Designing a minibinder for a putative pre-16S rRNA nuclease

The target is a putative pre-16S rRNA nuclease from Candidatus Schekmanbacteria.

Target sequence: MRILGLDIGDRFIGVALSDESGIIASGLETIKRTRIEEDSRKLKELIDKHEVKEIVYGIPKNLYGGIGEQGEKTLKFIEHLKKSIDIQMNPWDERFTSKEAERVLIEKGIRREKRKQMRDRLSAVLILQGYLDSKKTYNL

Starting binder: DRIEELREMIAVTREDLKILREMMEEAREEIAEARGRSPREYRRYRAALRFATRFYNHQMKAYRYLVRKLREEEAQ

Predicted structure:
């Protein structure tokens, strides 16, 4: 059973995939967004290729748990996906997966596009890994 | 199929590790240049280094796991 993790941004979708045992999240790719229909087609291809049975997606919330403008954009994208993709799609709170800290290194201009794509892919990894870890039971 | 999937994921993870090492090296250089001269830039690059290091550590765990799984699949 494979789970796909998504970081849905304005220009890129970071994609991560779990192993079959649900232990580790790894980066799969970064999708450069164009049109929502094409974005959805690319995601469906990945879902079919990797036999994905569940999506987890990051939803940006403010510090008080509310959904801002970016969260609304994410929900609209997910609503579109549900029209053509019939698998479970679960939100994951990403308030503590800030991208601001590395922005200064990305703005240096060296390999900037690759750094942006990696950042979005790794954000998806953190979203998926957080979800996987939350499903584990720890007894001490 | 499974072997090729693992190789693809390893390749992506390896490239990301290379990028993260480059960013960490750059952050260390900027920290050294900012020390004692620009508290704002010093704090910015210190934060960036900590974040890149967290990503790097996770990606190393993922890389080791994927390589182990690949070796297991190749042994069957």
């Amino acid at each position: 059973m494979r789970i796909l993790g998504l970081d849905i941004g304005d220009r890129f979708i970071g994609v991560a995939l779990s192993d079959e045992s649900g232990i580790i999240a790894s980066g799969l790719e970064t999708i450069k967004r164009t049109r929502i229909e094409e974005d959805s087609r690319k995601l469906k291809e990945l879902i079919d290729k990797h036999e994905v049975k569940e999506i987890v997606y990051g939803i940006p919330k403010n510090l008080y748990g509310g959904i801002g403008e970016q969260g609304e954009k994410t929900l609209k994208f997910i609503e579109h996906l549900k029209k053509s993709i019939d698998i479970q799609m679960n939100p994951w709170d990403e308030r503590f997966t800030s991208k601001e800290a590395e922005r200064v290194l990305i703005e240096k201009g060296i390999r900037r596009e690759k750094r942006k794509q990696m950042r979005d892919r790794l954000s998806a990894v953190l979203i998926l890994q957080g979800y996987l870890d939350s499903k584990k039971t720890y007894n001490l | 199929d499974r072997i090729e999937e693992l190789r693809e994921m390893i390749a992506v993870t390896r490239e990301d590790l290379k990028i993260l090492r480059e960013m960490m090296e750059e952050a260390r250089e900027e920290i050294a240049e900012a020390r004692g001269r620009s508290p704002r830039e010093y704090r910015r690059y210190r934060a960036a280094l900590r974040f890149a290091t967290r990503f790097y550590n996770h990606q190393m765990k993922a890389y080791r796991y994927l390589v182990r799984k690949l070796r297991e699949e190749e042994a069957q």

All structures and outcomes here come from computation, and none has been measured in an experiment.

Does p.Arg44Glu, in the binder's second helix, weaken binding? Yes, the prediction is much weaker. Arg44 rests against target Val104, which glutamate hardly reaches, and salt bridges elsewhere to target Arg111 and Lys108 disappear. An acid may be ill suited to a stretch that includes target Glu107. The starting design remains the running best.

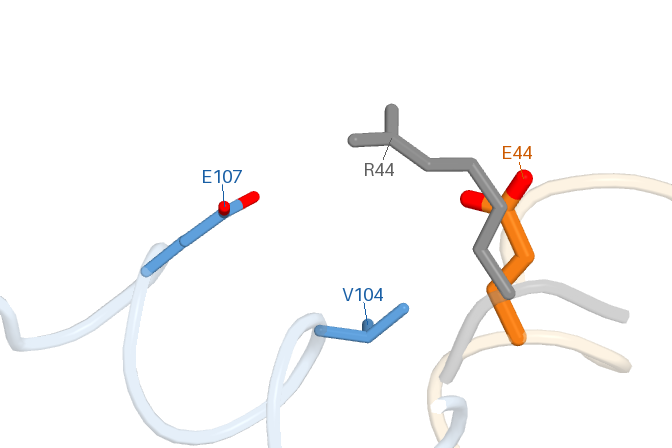
The p.Arg44Glu replacement near target Val104 and Glu107, with the old side chain gray, the new one orange and target residues blue. Each close-up shows one of several predicted models, with close polar atoms joined by dashes; some don't hold up in repeat predictions, and the text doesn't count them.

True or false: together, p.Asp16Tyr, p.Met23Gln and p.Glu26Thr in the first helix make a weaker binder? True, it is predicted to be far weaker. Originally, Asp16 and Glu26 pair with target Arg121 and Arg115, while Met23 lies against target Leu105, Arg115 and Met118. The variant cannot be placed reliably, so the loss of charges and of a nonpolar side chain is only a plausible cause.

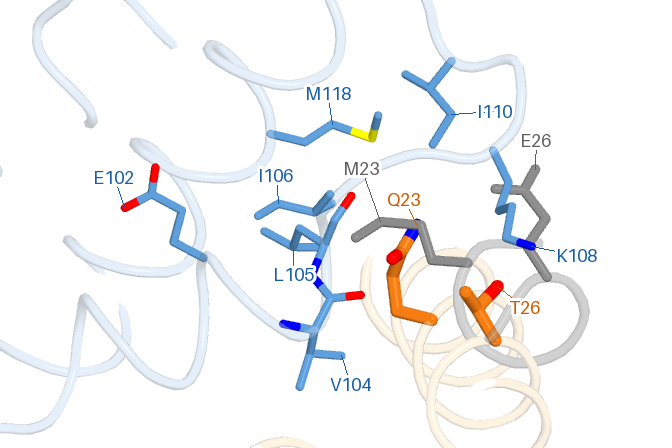
The p.Met23Gln and p.Glu26Thr replacements near target Leu105, Lys108 and Met118.

Can p.Tyr65Asp, in the second helix, be regarded as beneficial? No, it is predicted to be very detrimental. Tyrosine hydrogen-bonds to target Asp19 and covers both it and Ile24. Aspartate only grazes Ile24 and may repel Asp19. Binder Lys69 gains a salt bridge to Asp19, but binder His58 loses its hydrogen bond to the backbone of target Ala25.

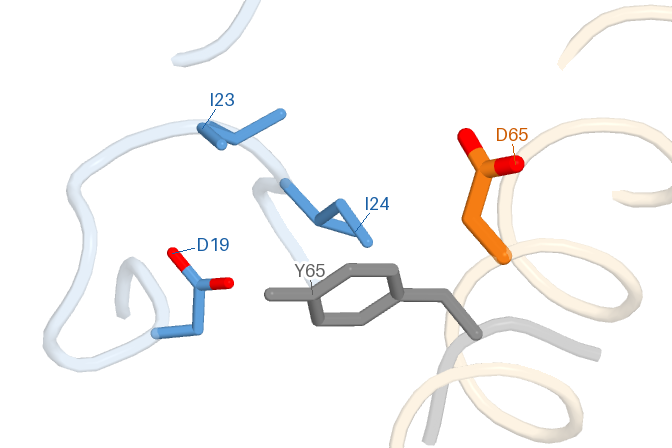
The p.Tyr65Asp replacement near target Asp19, Ile23 and Ile24.

True or false: p.Ala27Leu, in the first helix, would boost affinity? False; predicted affinity falls sharply. Alanine sits against target Leu105, yet the larger leucine scarcely meets it. Neighboring contacts rearrange, and binder Leu20 and Tyr45 lose target Leu122 and Leu105, respectively, suggesting that leucine's branched shape fits poorly here.

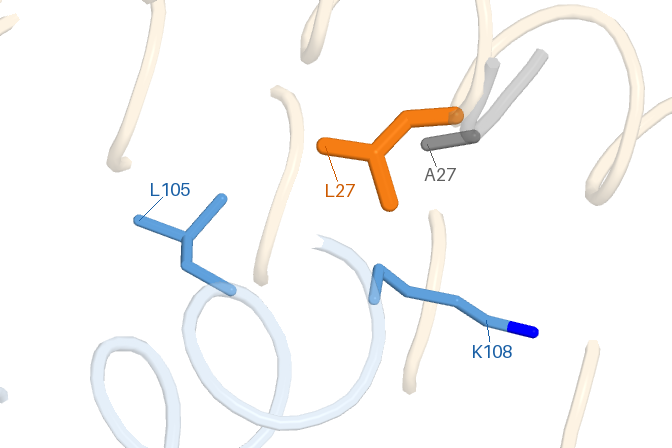
The p.Ala27Leu replacement near target Leu105 and Lys108.

Is the combination of p.Glu5Lys, p.Met23Phe and p.Phe55Leu enhancing, neutral or detrimental? Neutral, by prediction. In the first helix, Lys5 trades a salt bridge with target Arg2 for a hydrogen bond to the target's Lys49 backbone, and Phe23 exchanges target Met118 for Val104. In the second, Leu55 keeps target Leu126 but loses Leu122. Gains and losses may cancel, and the starting design stays.

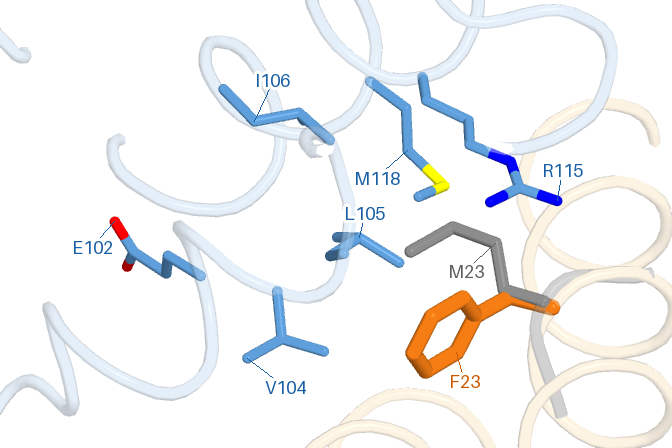
The p.Met23Phe replacement near target Val104, Leu105, Arg115 and Met118.

Does p.Gln59Asp, in the second helix, weaken binding? No, modelled binding is stronger. Glutamine leans on target Leu122, whereas the shorter aspartate makes only glancing contact. Nothing new forms, so the contacts do not explain the gain. This design becomes the running best.

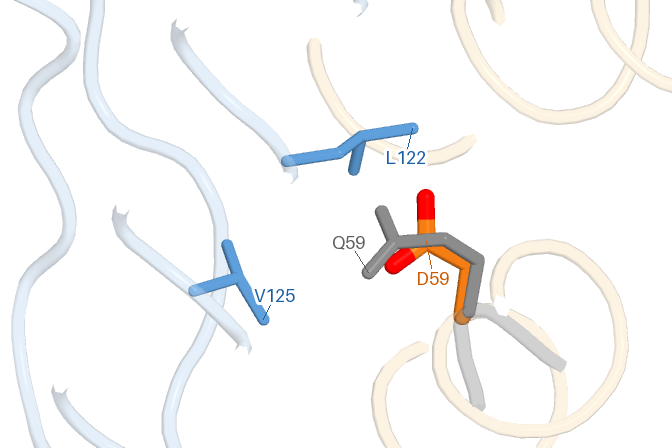
The p.Gln59Asp replacement near target Leu122 and Val125.

True or false: p.Asp16Ser, p.Leu20His and p.Leu66Asp together weaken binding? True, greatly so in the prediction. In the running best, Asp16 pairs with target Arg121, Leu20 nestles against target Met118 and Leu122, and Leu66, in the second helix, just brushes target Ser26. No dependable binding arrangement emerges for the variant. Losing the salt bridge and nonpolar packing could be responsible, though this round cannot separate the replacements.

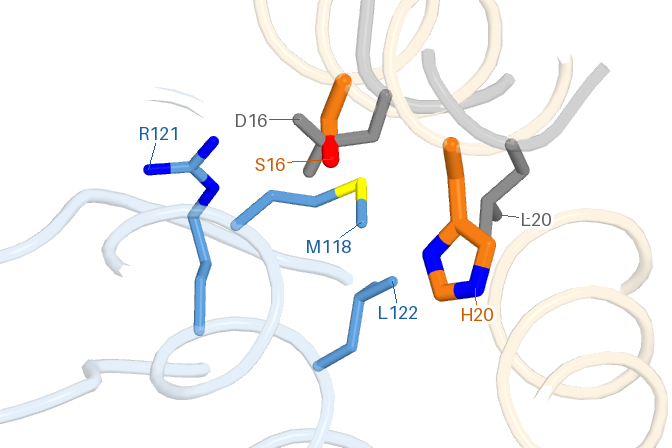
The p.Leu20His and p.Asp16Ser replacements, overlaid on the earlier design's pose, near target Met118, Arg121 and Leu122.

Can p.Glu22Asp, p.Glu26Lys and p.Glu30Lys, all in the first helix, be regarded as beneficial? No, the set is computed to be detrimental. The glutamates pair with target Arg111, Arg115 and Lys108, respectively. Asp22 switches to Arg115, while neither lysine finds a lasting partner. Positive charges probably suit this basic patch poorly.

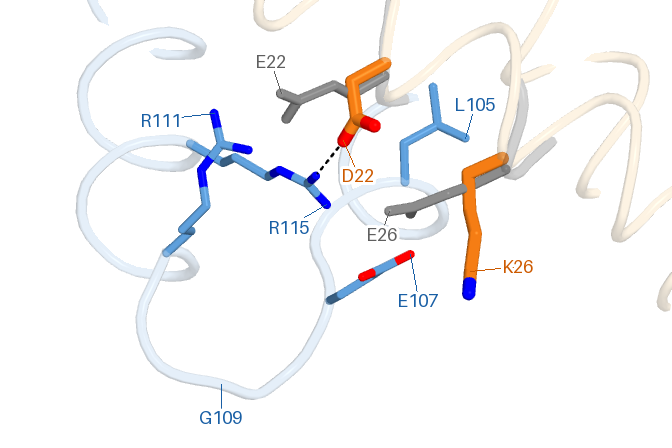
The p.Glu26Lys and p.Glu22Asp replacements near target Arg111 and Arg115.

True or false: p.Met9Leu, in the first helix, would raise affinity? True, predicted affinity rises. Methionine contacts target Leu17, and leucine instead settles against Leu28, also in a target strand. The less flexible, still nonpolar side chain may fit this surface better. It joins Asp59 in the running best.

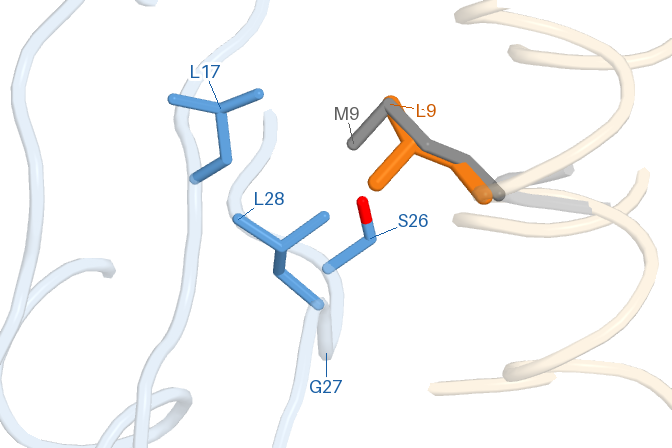
The p.Met9Leu replacement near target Leu17 and Leu28.

How should p.Glu22Phe be classified: enhancing, neutral or detrimental? Detrimental, according to the model. The binder gives up a salt bridge to target Arg111 for ring packing against Arg115, and its Ala27 and Tyr45 lose target Leu105. Packing seems a poor substitute for charge pairing here.

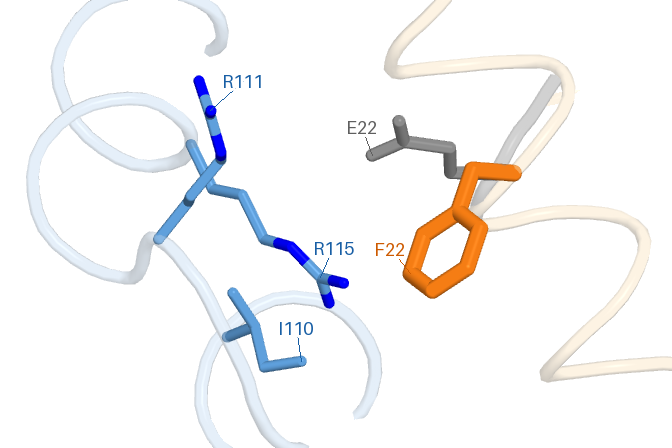
The p.Glu22Phe replacement near target Arg111 and Arg115.

Does p.Glu8Gln, in the first helix, make a weaker binder? No, predicted binding is about the same. The salt bridge to target Lys49 gives way to faint contact with target Leu28, Lys49 and His50, suggesting that this bridge contributes little. The running best keeps Glu8.

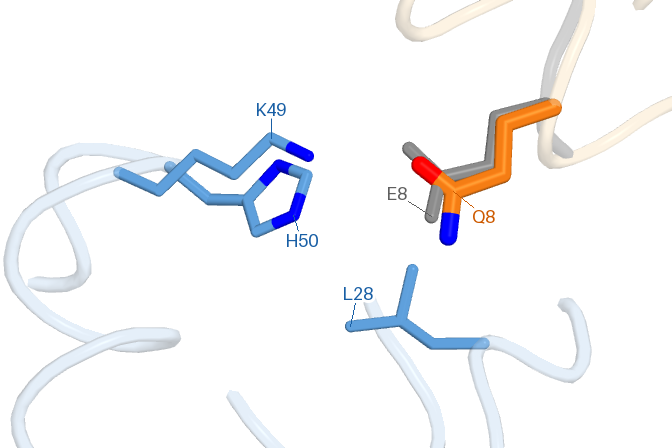
The p.Glu8Gln replacement near target Leu28, Lys49 and His50.

True or false: p.Lys18Arg, p.Leu20Phe and p.Glu26Lys, in the first helix, weaken binding? True, the expected loss is large. Lys18 only skims target Arg111, whereas Arg18 brings its positive charge close to target Lys114. Phe20 keeps leucine's partners, target Met118 and Leu122, and Lys26 lies against target Lys108 instead of pairing with Arg115. Repulsion is a likely contributor, though the bulkier ring may also matter.

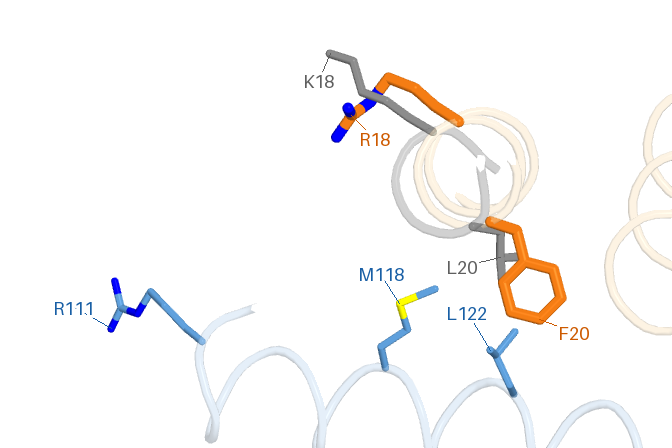
The p.Leu20Phe and p.Lys18Arg replacements near target Arg111, Met118 and Leu122.

Can p.Ile19Leu, in the first helix, be regarded as beneficial? No, it is predicted to be inconsequential. Both side chains touch target Met118, and leucine also reaches Lys114. Either nonpolar shape appears adequate, and the running best retains Ile19.

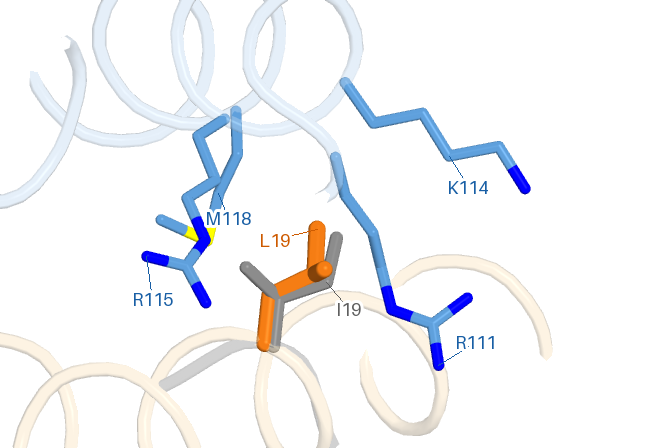
The p.Ile19Leu replacement near target Lys114 and Met118.

True or false: p.Tyr65Asn would boost affinity? False; computed affinity goes down. Asparagine still contacts target Ile24 but loses tyrosine's hydrogen bond to Asp19 and its packing on Asp19 and Ile23. Since an uncharged replacement also suffers, repulsion alone is unlikely to explain the aspartate result. The ring's reach probably matters.

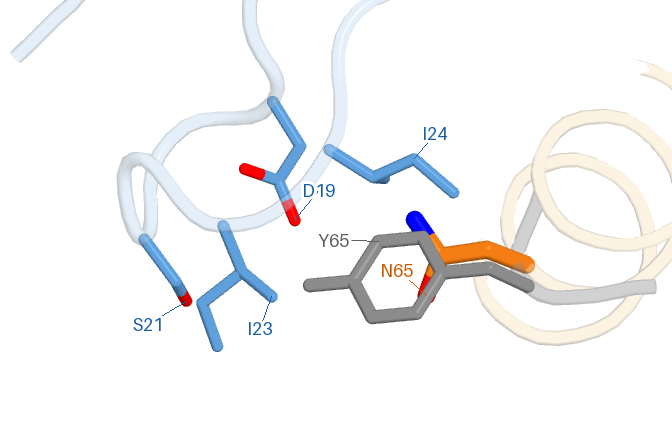
The p.Tyr65Asn replacement near target Asp19, Ile23 and Ile24.

Are p.Glu8Asp, p.Glu15Asp and p.Ala48Met together enhancing, neutral or detrimental? Detrimental, in the prediction. Binder Glu8 pairs with target Lys49, and Glu15 with target Arg111 and Lys114, but the aspartates hold no steady contact, perhaps being too short. In the second helix, Met48 meets target Gly109 rather than alanine's partner, Leu105. Binder Met23 also loses target Leu105 and Met118, so several causes are possible.

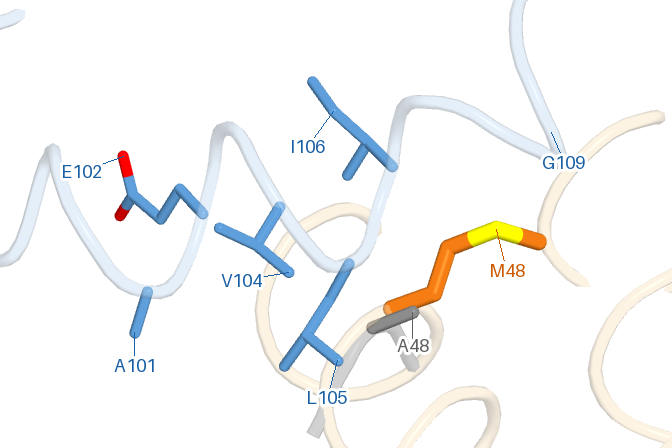
The p.Ala48Met replacement near target Leu105 and Gly109.

Does combining p.Glu5Ala, p.Glu26Arg and p.Phe51Tyr weaken binding? Yes, modelled binding is much weaker. Ala5 gives up the salt bridge to target Arg2 and the hydrogen bond to His50, and Arg26 cannot pair with target Arg115. In the second helix, the ring at position 51 shifts from target Glu102 to Ala101. Lost charge pairs may explain the drop, but no replacement is tested alone.

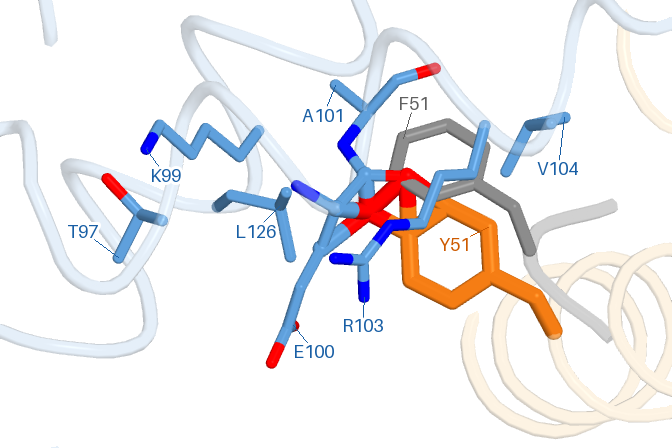
The p.Phe51Tyr replacement near target Glu100, Ala101 and Val104.

True or false: p.Glu8His, p.Ala27Tyr and p.Phe55Leu together make a weaker binder? False, it is predicted to be stronger. His8 trades the salt bridge with target Lys49 for a hydrogen bond to the target's Leu28 backbone. Tyr27 replaces alanine's contact with target Leu105 by packing on Ile106 and hydrogen-bonding to its backbone, while Leu55 retains target Leu122 and Leu126. Binder Arg44 and Tyr45 also gather around Ile106. Backbone bonds and new loop packing may both help, but the credit belongs to the set, which enters the running best.

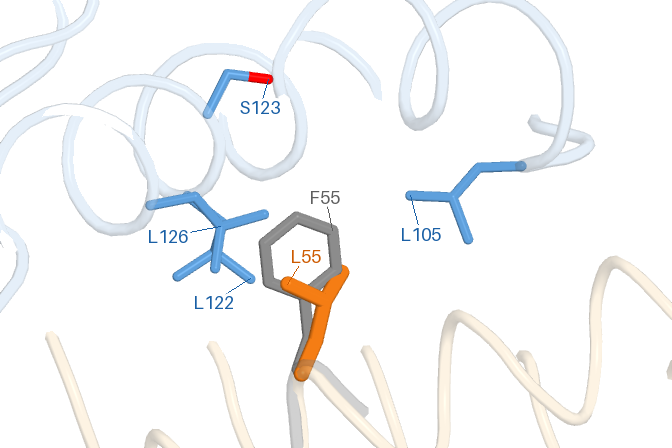
The p.Phe55Leu replacement near target Leu122 and Leu126.

The best design overall carries p.Glu8His, p.Met9Leu, p.Ala27Tyr, p.Phe55Leu and p.Gln59Asp. It has a confidently modelled interface and is predicted to bind far better than the starting design.

Final binder: DRIEELRHLIAVTREDLKILREMMEEYREEIAEARGRSPREYRRYRAALRFATRLYNHDMKAYRYLVRKLREEEAQ

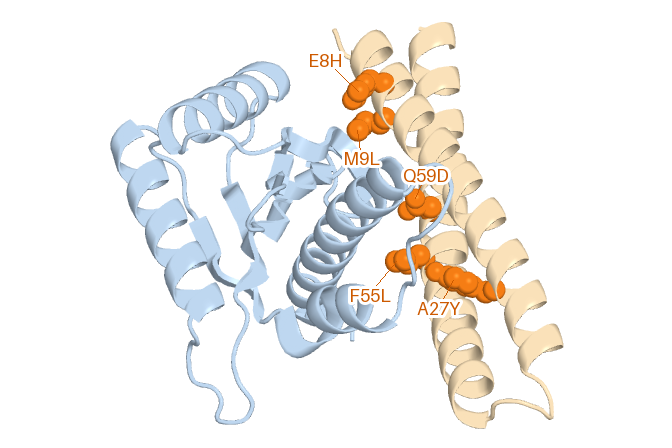
The final complex, with the target pale blue, the binder pale orange and side chains that differ from the start as orange spheres.

Against this target, the predictions favor a nonpolar center bordered by acids. Binder positions 19, 20, 23 and 55 supply nonpolar side chains to the target helix bearing Met118, Leu122 and Leu126. Binder Glu15, Asp16, Glu22 and Glu26 meet target Arg111, Arg115 and Arg121, although only Glu22 is tested alone. At the target's strands and adjoining loop, the predictions favor Leu9 against Leu28 and Tyr65 over Asp19 and Ile24. They also favor Asp59, for unclear reasons, and His8, Tyr27 and Leu55 as a group.

They argue against small polar residues at binder position 65, glutamate at 44, phenylalanine at 22 and leucine at 27, even though the larger tyrosine is accommodated there. With less certainty, since these changes come in combinations, they also disfavor removing Asp16, shortening Glu15 and placing positive charge at 26 or 30, opposite the target's basic patch.